# A Minibinder Against a Surface of Serines and Valines

How do you grip a protein surface where small polar side chains sit beside small greasy ones? Serines offer hydrogen bonds, but water competes for them, while valines offer only modest patches to bury. That is the problem posed by the strands of our target, a member of the 60S acidic ribosomal protein family from Mesangiospermae.

The target sequence: MGVFSFVCKSKGGEWTAKQHEGDLEASASSTYDLQRKLVQTALSADSSGGVQSSFSLVSPTSAVFVVVIGGGGGGGFAAGGGREEEGRI

The starting minibinder, 89 residues long: SKKYSEEQLEEIRIRAEIKMHEYILKNPKDFNPGEIPQPTVDGDIETWTIRGKKGKILNVTLDLSMPTLTLETNDGEELYYDLDVSSLQ

Backbone model:
Amino acid sequence: MGVFSFVCKSKGGEWTAKQHEGDLEASASSTYDLQRKLVQTALSADSSGGVQSSFSLVSPTSAVFVVVIGGGGGGGFAAGGGREEEGRI
Amino acid sequence: SKKYSEEQLEEIRIRAEIKMHEYILKNPKDFNPGEIPQPTVDGDIETWTIRGKKGKILNVTLDLSMPTLTLETNDGEELYYDLDVSSLQ
Repeated sequence: MGVFSFVCKSKGGEWTAKQHEGDLEASASSTYDLQRKLVQTALSADSSGGVQSSFSLVSPTSAVFVVVIGGGGGGGFAAGGGREEEGRI
Repeated sequence: SKKYSEEQLEEIRIRAEIKMHEYILKNPKDFNPGEIPQPTVDGDIETWTIRGKKGKILNVTLDLSMPTLTLETNDGEELYYDLDVSSLQ
């Protein structure tokens, strides 16, 4: 299970993300495009499973985006089956 | 009298939101991914109530005077984090 947490900042119409306690980064002109890029970047670093993610604004110009790979999308089932959660992009 | 700059306070809040998102995404049986709600603010104390599946509740307390973050569930789990950013100047 890989956990990738990003701090995102907006300046001059551009959003830049830097990984909290890591070296990954990306930028885009919208939070939608940024999230897509960050998921792709995290998948390049960890391809072990399904993707779940969560985004929130902290202020009008700052946000948090967290990606978890291999964390629970279709994990093991007991008798009676399992349930799945998917992250949003 | 204030120990932290406004930028350091924002960093503390960002780290708190990271921990909240990480907890939610790591516990998909109990919580759905999504935006973190705005906190209730009372001086140096900020609190969140995050409602999950099947009556699960995550209560989060940020104490900016320490600074510390506490995550507590209504079934008794408790996690504690020291968010001191002064060492990172």

All structures and outcomes here come from computation, not from experiment.

At the start, the binder's first helix lies across the target's strands. Its Ile14, Ile18 and Leu25 meet valines, while its Glu10, Glu17, His21 and Glu22 hydrogen-bond to serines. Every step edits the binder, beginning from the best design so far, and is judged against that design.

## The nonpolar face of the first helix

What happens if we change Leu25 to Ile and Lys53 to Tyr? We get a poorer predicted binder, and keep the starting design. Leu25 rests against target Gln52, Ser53, Ser54, Val66 and Val68, whereas Ile25 misses Ser54 and Val66, and the binder shifts. Position 53, in the binder's second strand, has no lasting contact either way. Isoleucine's earlier branch may fit this patch less well, though the edits are not tested apart.

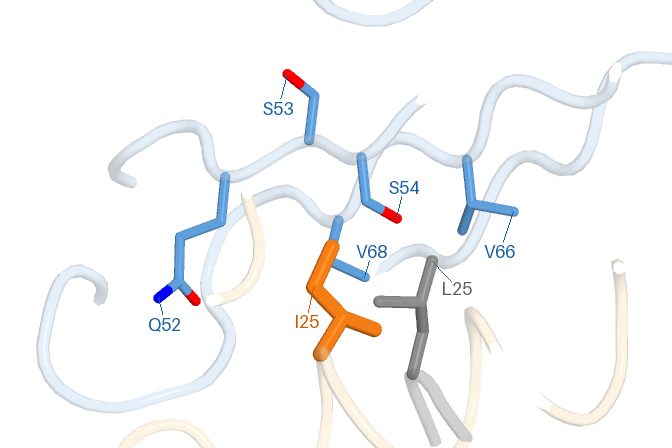
Leu25 to Ile near target Gln52, Ser53, Ser54, Val66 and Val68, with the old side chain gray, the new one orange and target residues blue. Throughout, dashed lines are the polar contacts of just the one model drawn; the text goes by what most predictions agree on, which may be fewer bonds.

How does Ile18 to Lys fare, in the middle of the helix? It is predicted to impair binding severely, and is dropped. Ile18 sits against target His20 and Val64, but with lysine the model cannot place the binder reliably. A likely reason is the cost of burying a charge beside a valine.

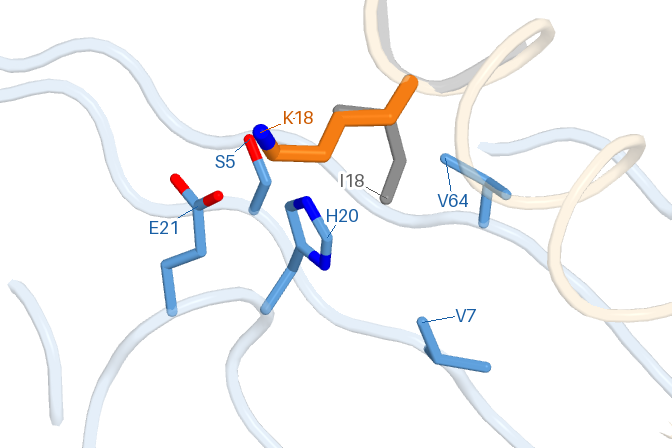
Ile18 to Lys, overlaid on the earlier design's pose, with target Ser5, Val7, His20, Glu21 and Val64.

And Ile18 to Ser? The calculation strongly disfavors this too, so Ile18 stays. Again no trustworthy pose emerges. Serine is uncharged, which suggests a broader explanation for both results: the spot by target His20 and Val64 needs nonpolar bulk.

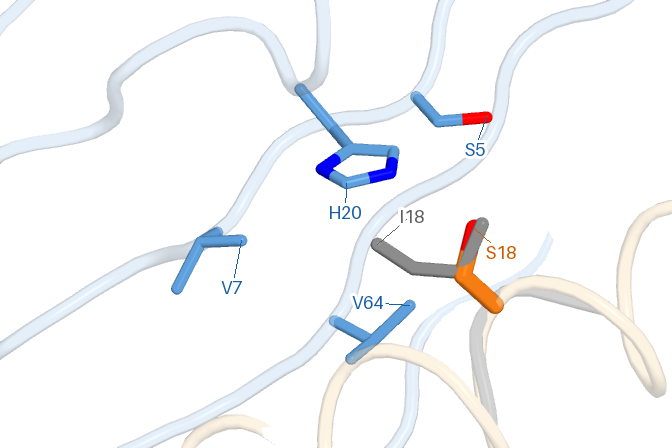
Ile18 to Ser, overlaid on the earlier design's pose, with target Ser5, Val7, His20 and Val64.

What about Glu10 to Arg, Glu17 to Leu, Ile18 to Gln and Pro28 to Asp together? The result is a large predicted loss, and none is kept. The edits replace the hydrogen-bond partners of target Ser62 and Ser56, along with a loop proline that grazes target Gln52 and Gly71. The new pose is too uncertain to read. Another polar residue at binder position 18 fits the pattern, but cannot take the blame alone.

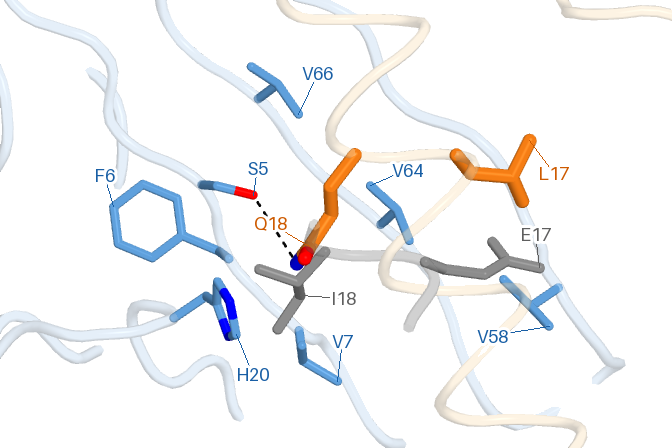
Ile18 to Gln and Glu17 to Leu, with target residues including Val7, His20, Val58 and Val64.

## Hydrogen bonds along the target's serines

What follows from His21 to Asn, paired with Ser87 to Pro? This is a better predicted binder, and both edits carry forward. His21 hydrogen-bonds to target Ser54 and Ser56. Asn21 keeps those bonds and the contact with target Val66, while binder Glu17 takes over the contact with target Val64. Perhaps the compact amide serves the serines with less crowding. Loop position 87 has no steady contact before or after, though its proline could contribute indirectly.

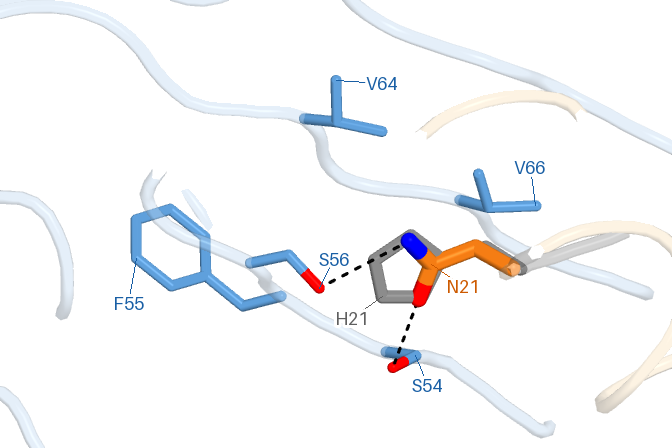
His21 to Asn, with target Ser54, Phe55, Ser56, Val64 and Val66.

In the loop after the helix, what does Gly34 to Asn do? It is predicted to improve binding, and joins the best design so far. The binder backbone here still hydrogen-bonds to target Ser54, and the new side chain adds a bond to the backbone of target Phe55. That extra tie plausibly steadies the loop.

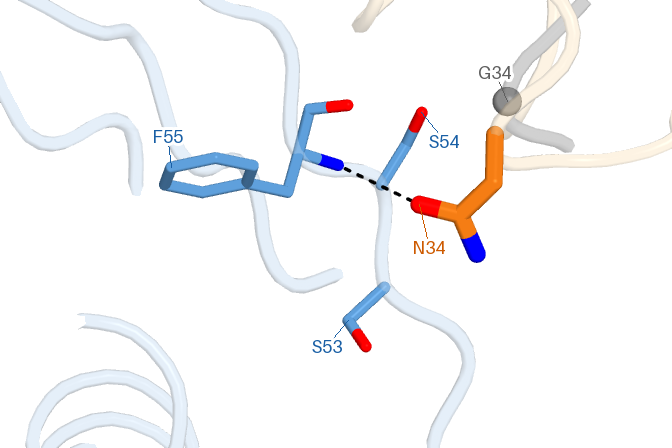
Gly34 to Asn, with target Ser53, Ser54 and Phe55.

Back on the helix, what would you expect from Glu22 to Thr? By the model, this variant is far less likely to bind, and it is set aside. Glu22 lies against target Val3 and Val66 and hydrogen-bonds to target Ser5. The shorter threonine loses that bond and only brushes the valines. Binder Asn34 also loses its bonds, so in this design Glu22 seems to support the loop's grip as well.

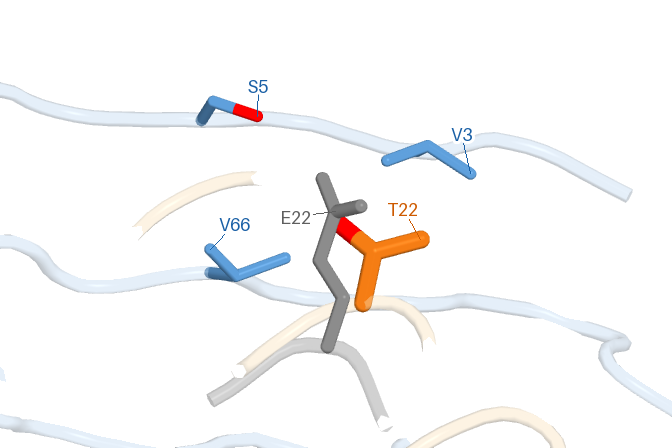
Glu22 to Thr, with target Val3, Ser5 and Val66.

What if Glu22 to Thr comes with Glu17 to His, Asn34 to Gly and Asp44 to Tyr? The combination is a predicted gain and becomes the best design so far, undoing the earlier edit at position 34. The binder shifts, and Gly34 now pairs backbone to backbone with target Ser53 and Phe55. His17 keeps the glutamate's bond to target Ser56 and its contacts with target Val58 and Val64. Thr22 still hardly reaches the target, and loop position 44 remains out of steady contact.

Elsewhere, binder Arg13 meets target Val58, binder Asn21 bonds to the backbone of target Phe55, and binder Leu25 reaches target Val67. No single edit earns the credit, but the new seating apparently makes Glu22 dispensable. An edit's effect depends on its company.

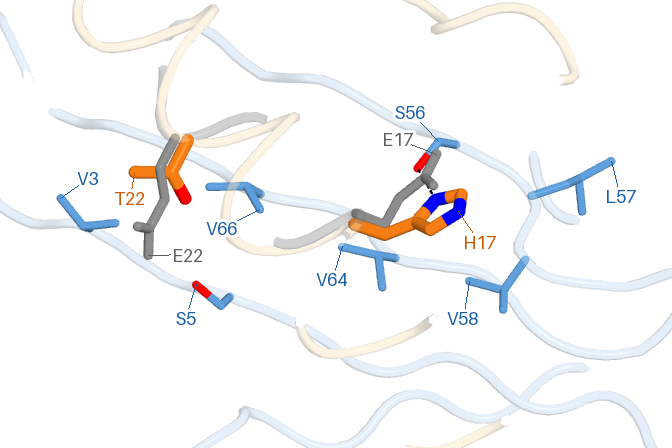
Glu17 to His and Glu22 to Thr, with the old binder overlaid on the new pose, near target Val3, Ser5, Ser56, Val58, Val64 and Val66.

## The helix and its flanks

How do Thr22 to Tyr and Lys29 to Glu compare? Predicted binding is essentially unchanged, so neither is adopted. Tyr22 settles against target Val3 and Val68, while loop position 29 gives up a faint touch on target Gly74. The pose moves and binder Leu25 loses target Val67, so gains and losses may cancel.

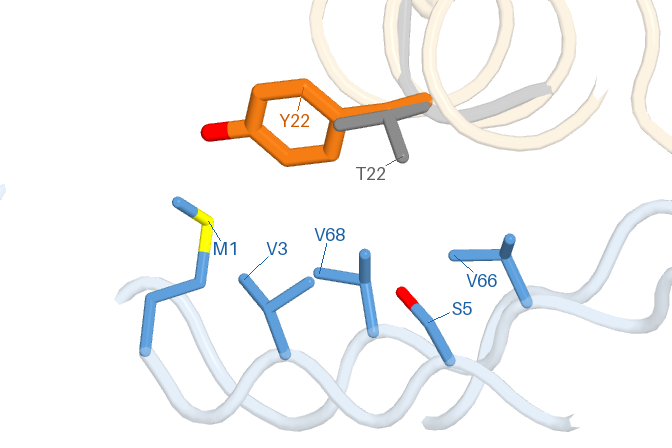
Thr22 to Tyr, with target Met1, Val3, Ser5, Val66 and Val68.

What comes of Glu10 to Ala with Leu79 to Ile? The calculation has no real preference, and the design stays as it is. The pose shifts, Ala10 lacks the hydrogen bond to target Ser62, and Ile79, in the binder's fifth strand, loses glancing contacts with target Ala79 and Gly80. Neither interaction appears to carry much weight.

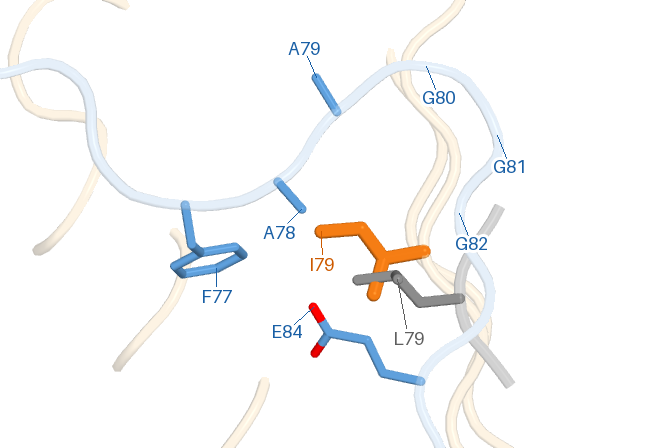
Leu79 to Ile, with target residues including Phe77, Ala78, Ala79 and Gly80.

Where do Arg13 to Met, Ile14 to Leu, Ile18 to Val and Leu79 to Ile take us? They give a much poorer predicted binder and are discarded. Leu14 keeps target Val7 and Val58 and adds Val64, but Met13 only skims target Val58, Val18 no longer reaches target His20, and Ile79 again loses its light contacts. In the altered pose, binder Asn21 loses its bonds to target Phe55 and Ser56. Modest changes in shape may together pull polar partners out of line.

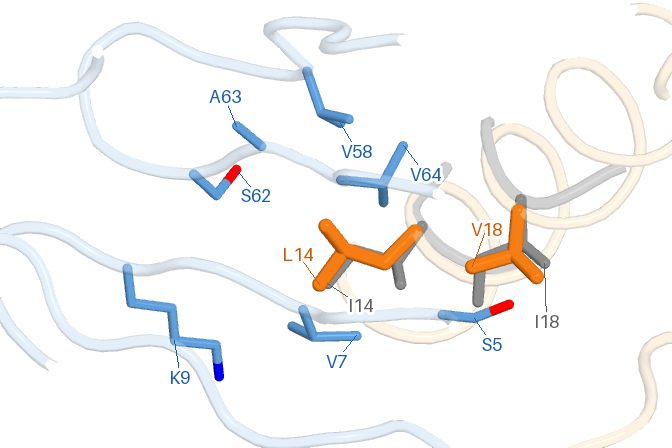
Ile14 to Leu and Ile18 to Val, with target residues including Ser5, Val7, Val58 and Val64.

What does Glu78 to Asp do in the fifth strand? It brings neither a predicted gain nor a loss, and Glu78 remains. The glutamate only grazes target Gly82 and Arg83, and the shorter aspartate has no steady contact in the shifted pose. There was probably little to lose.

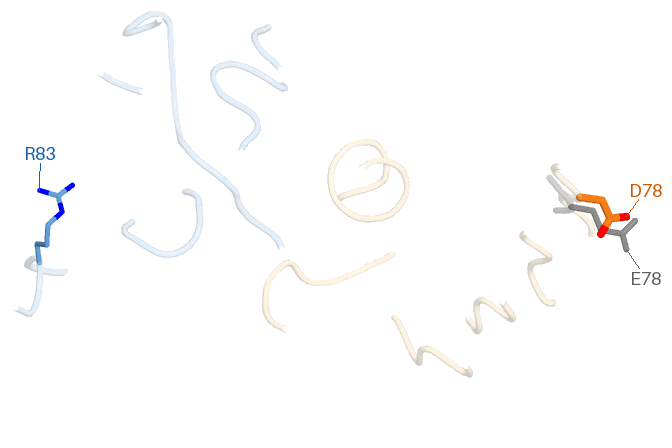
Glu78 to Asp, with target Arg83.

How about Tyr23 to Arg and Leu25 to Phe, near the helix's end? The pair is strongly disfavored by the calculation and is not kept. Arg23 loses a slight touch on target Ala79, and Phe25 covers the leucine's patch except for target Val67. The binder moves, and its Gln38 gains a bond to the backbone of target Leu57. These contacts do not explain so large a loss, though the ring may fit awkwardly.

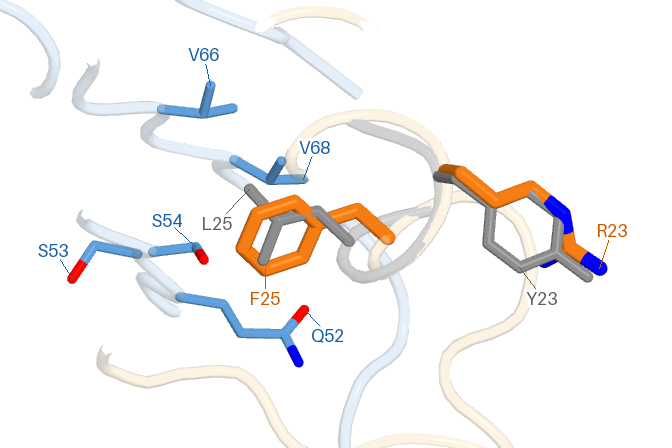
Leu25 to Phe and Tyr23 to Arg, with the old binder overlaid on the new pose, near target Gln52, Ser53, Ser54, Val66 and Val68.

In the binder's third strand, what is the effect of Lys56 to Arg? The variant is about as likely to bind, by the model, so lysine stays. Both side chains are positive, and neither holds on to the target. Binder Lys26 loses its contact with target Phe77, apparently at little cost.

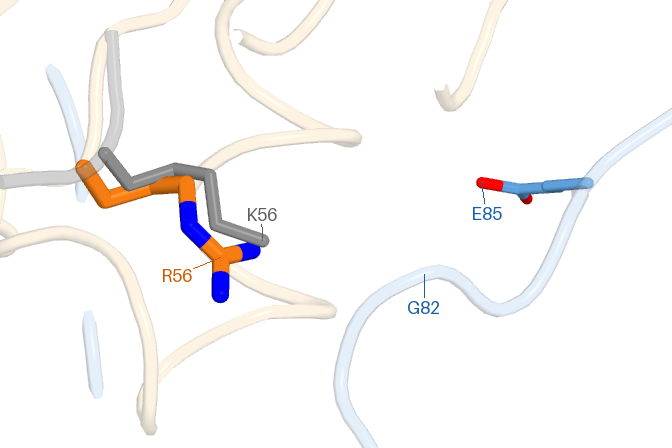
Lys56 to Arg, with target Gly82 and Glu85.

## Opposite the target's Ser54 and Ser56

What would you predict for His17 to Phe with Glu78 to Lys? The pair is predicted to impair binding and is left behind. Phe17 still touches target Val58 and Val64 and rests against Ser56, but its ring cannot make histidine's hydrogen bond. Lys78 loses the faint contacts with target Gly82 and Arg83. As the pose shifts, binder Asn21 also loses its bond to target Phe55. The missing hydrogen bonds are a plausible cause, although the charge reversal may contribute.

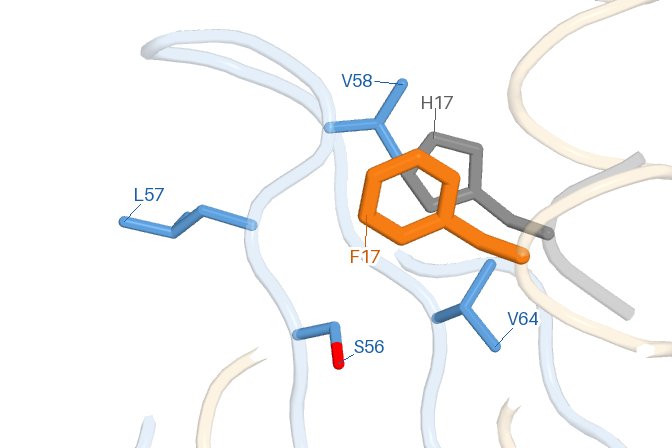
His17 to Phe, with target Ser56, Leu57, Val58 and Val64.

And a step combining Asn21 to Gly, Leu25 to Lys, Asp75 to Glu and Glu77 to Ala? It is a predicted loss, so the best design so far stands. Gly21 forfeits the bonds to target Ser54, Phe55 and Ser56. Lys25 bonds to the backbone of target Ser53 but leaves target Val66 and Val67. In the shifted pose, binder Glu75 and Ala77 form backbone bonds with target Ala79 and Phe77, respectively, and binder Glu10 forms a salt bridge with target Lys9. These outlying gains seem unable to repay the central losses.

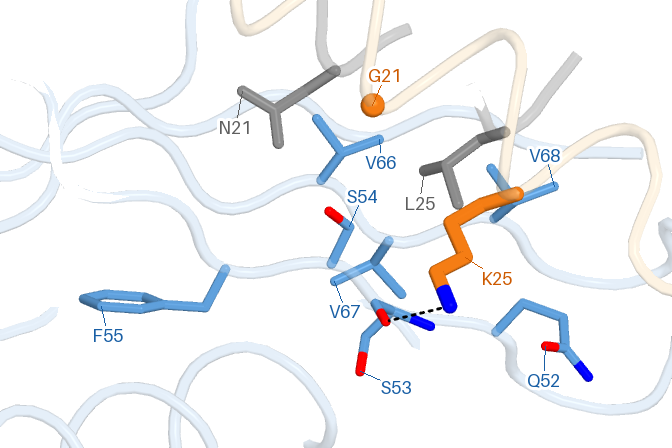
Leu25 to Lys and Asn21 to Gly, with target residues including Ser53, Ser54, Phe55, Val66 and Val67.

## The whole interface

The best design overall comes from the eighth step and is a far better predicted binder than the start. It carries Glu17 to His, His21 to Asn, Glu22 to Thr, Asp44 to Tyr and Ser87 to Pro, and its interface is modelled with confidence.

Its sequence: SKKYSEEQLEEIRIRAHIKMNTYILKNPKDFNPGEIPQPTVDGYIETWTIRGKKGKILNVTLDLSMPTLTLETNDGEELYYDLDVSPLQ

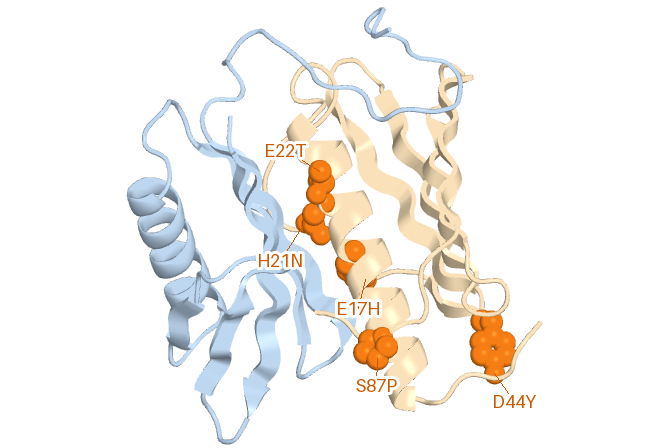
The final complex, with the target pale blue, the binder pale orange and side chains that differ from the start as orange spheres.

So what does this target want? The predictions favor a helix that answers valines with well-fitted aliphatic side chains, at binder Ile14, Ile18 and Leu25, and serines with hydrogen-bonding ones, at binder His17 and Asn21. They also favor a neighboring loop whose backbone, at Gly34 and Ile36, pairs with the target strand at Ser53 and Phe55. Whether binder position 22 needs glutamate depends on the surrounding design, while positions 10, 56, 78 and 79 tolerate some change.

Above all, the predictions argue against a polar or charged residue at binder position 18. Less certainly, because those edits come in groups, they disfavor reshaping Ile14 and Ile18 together, replacing Leu25 with isoleucine, phenylalanine or lysine, and removing the hydrogen-bonding groups at positions 17 and 21.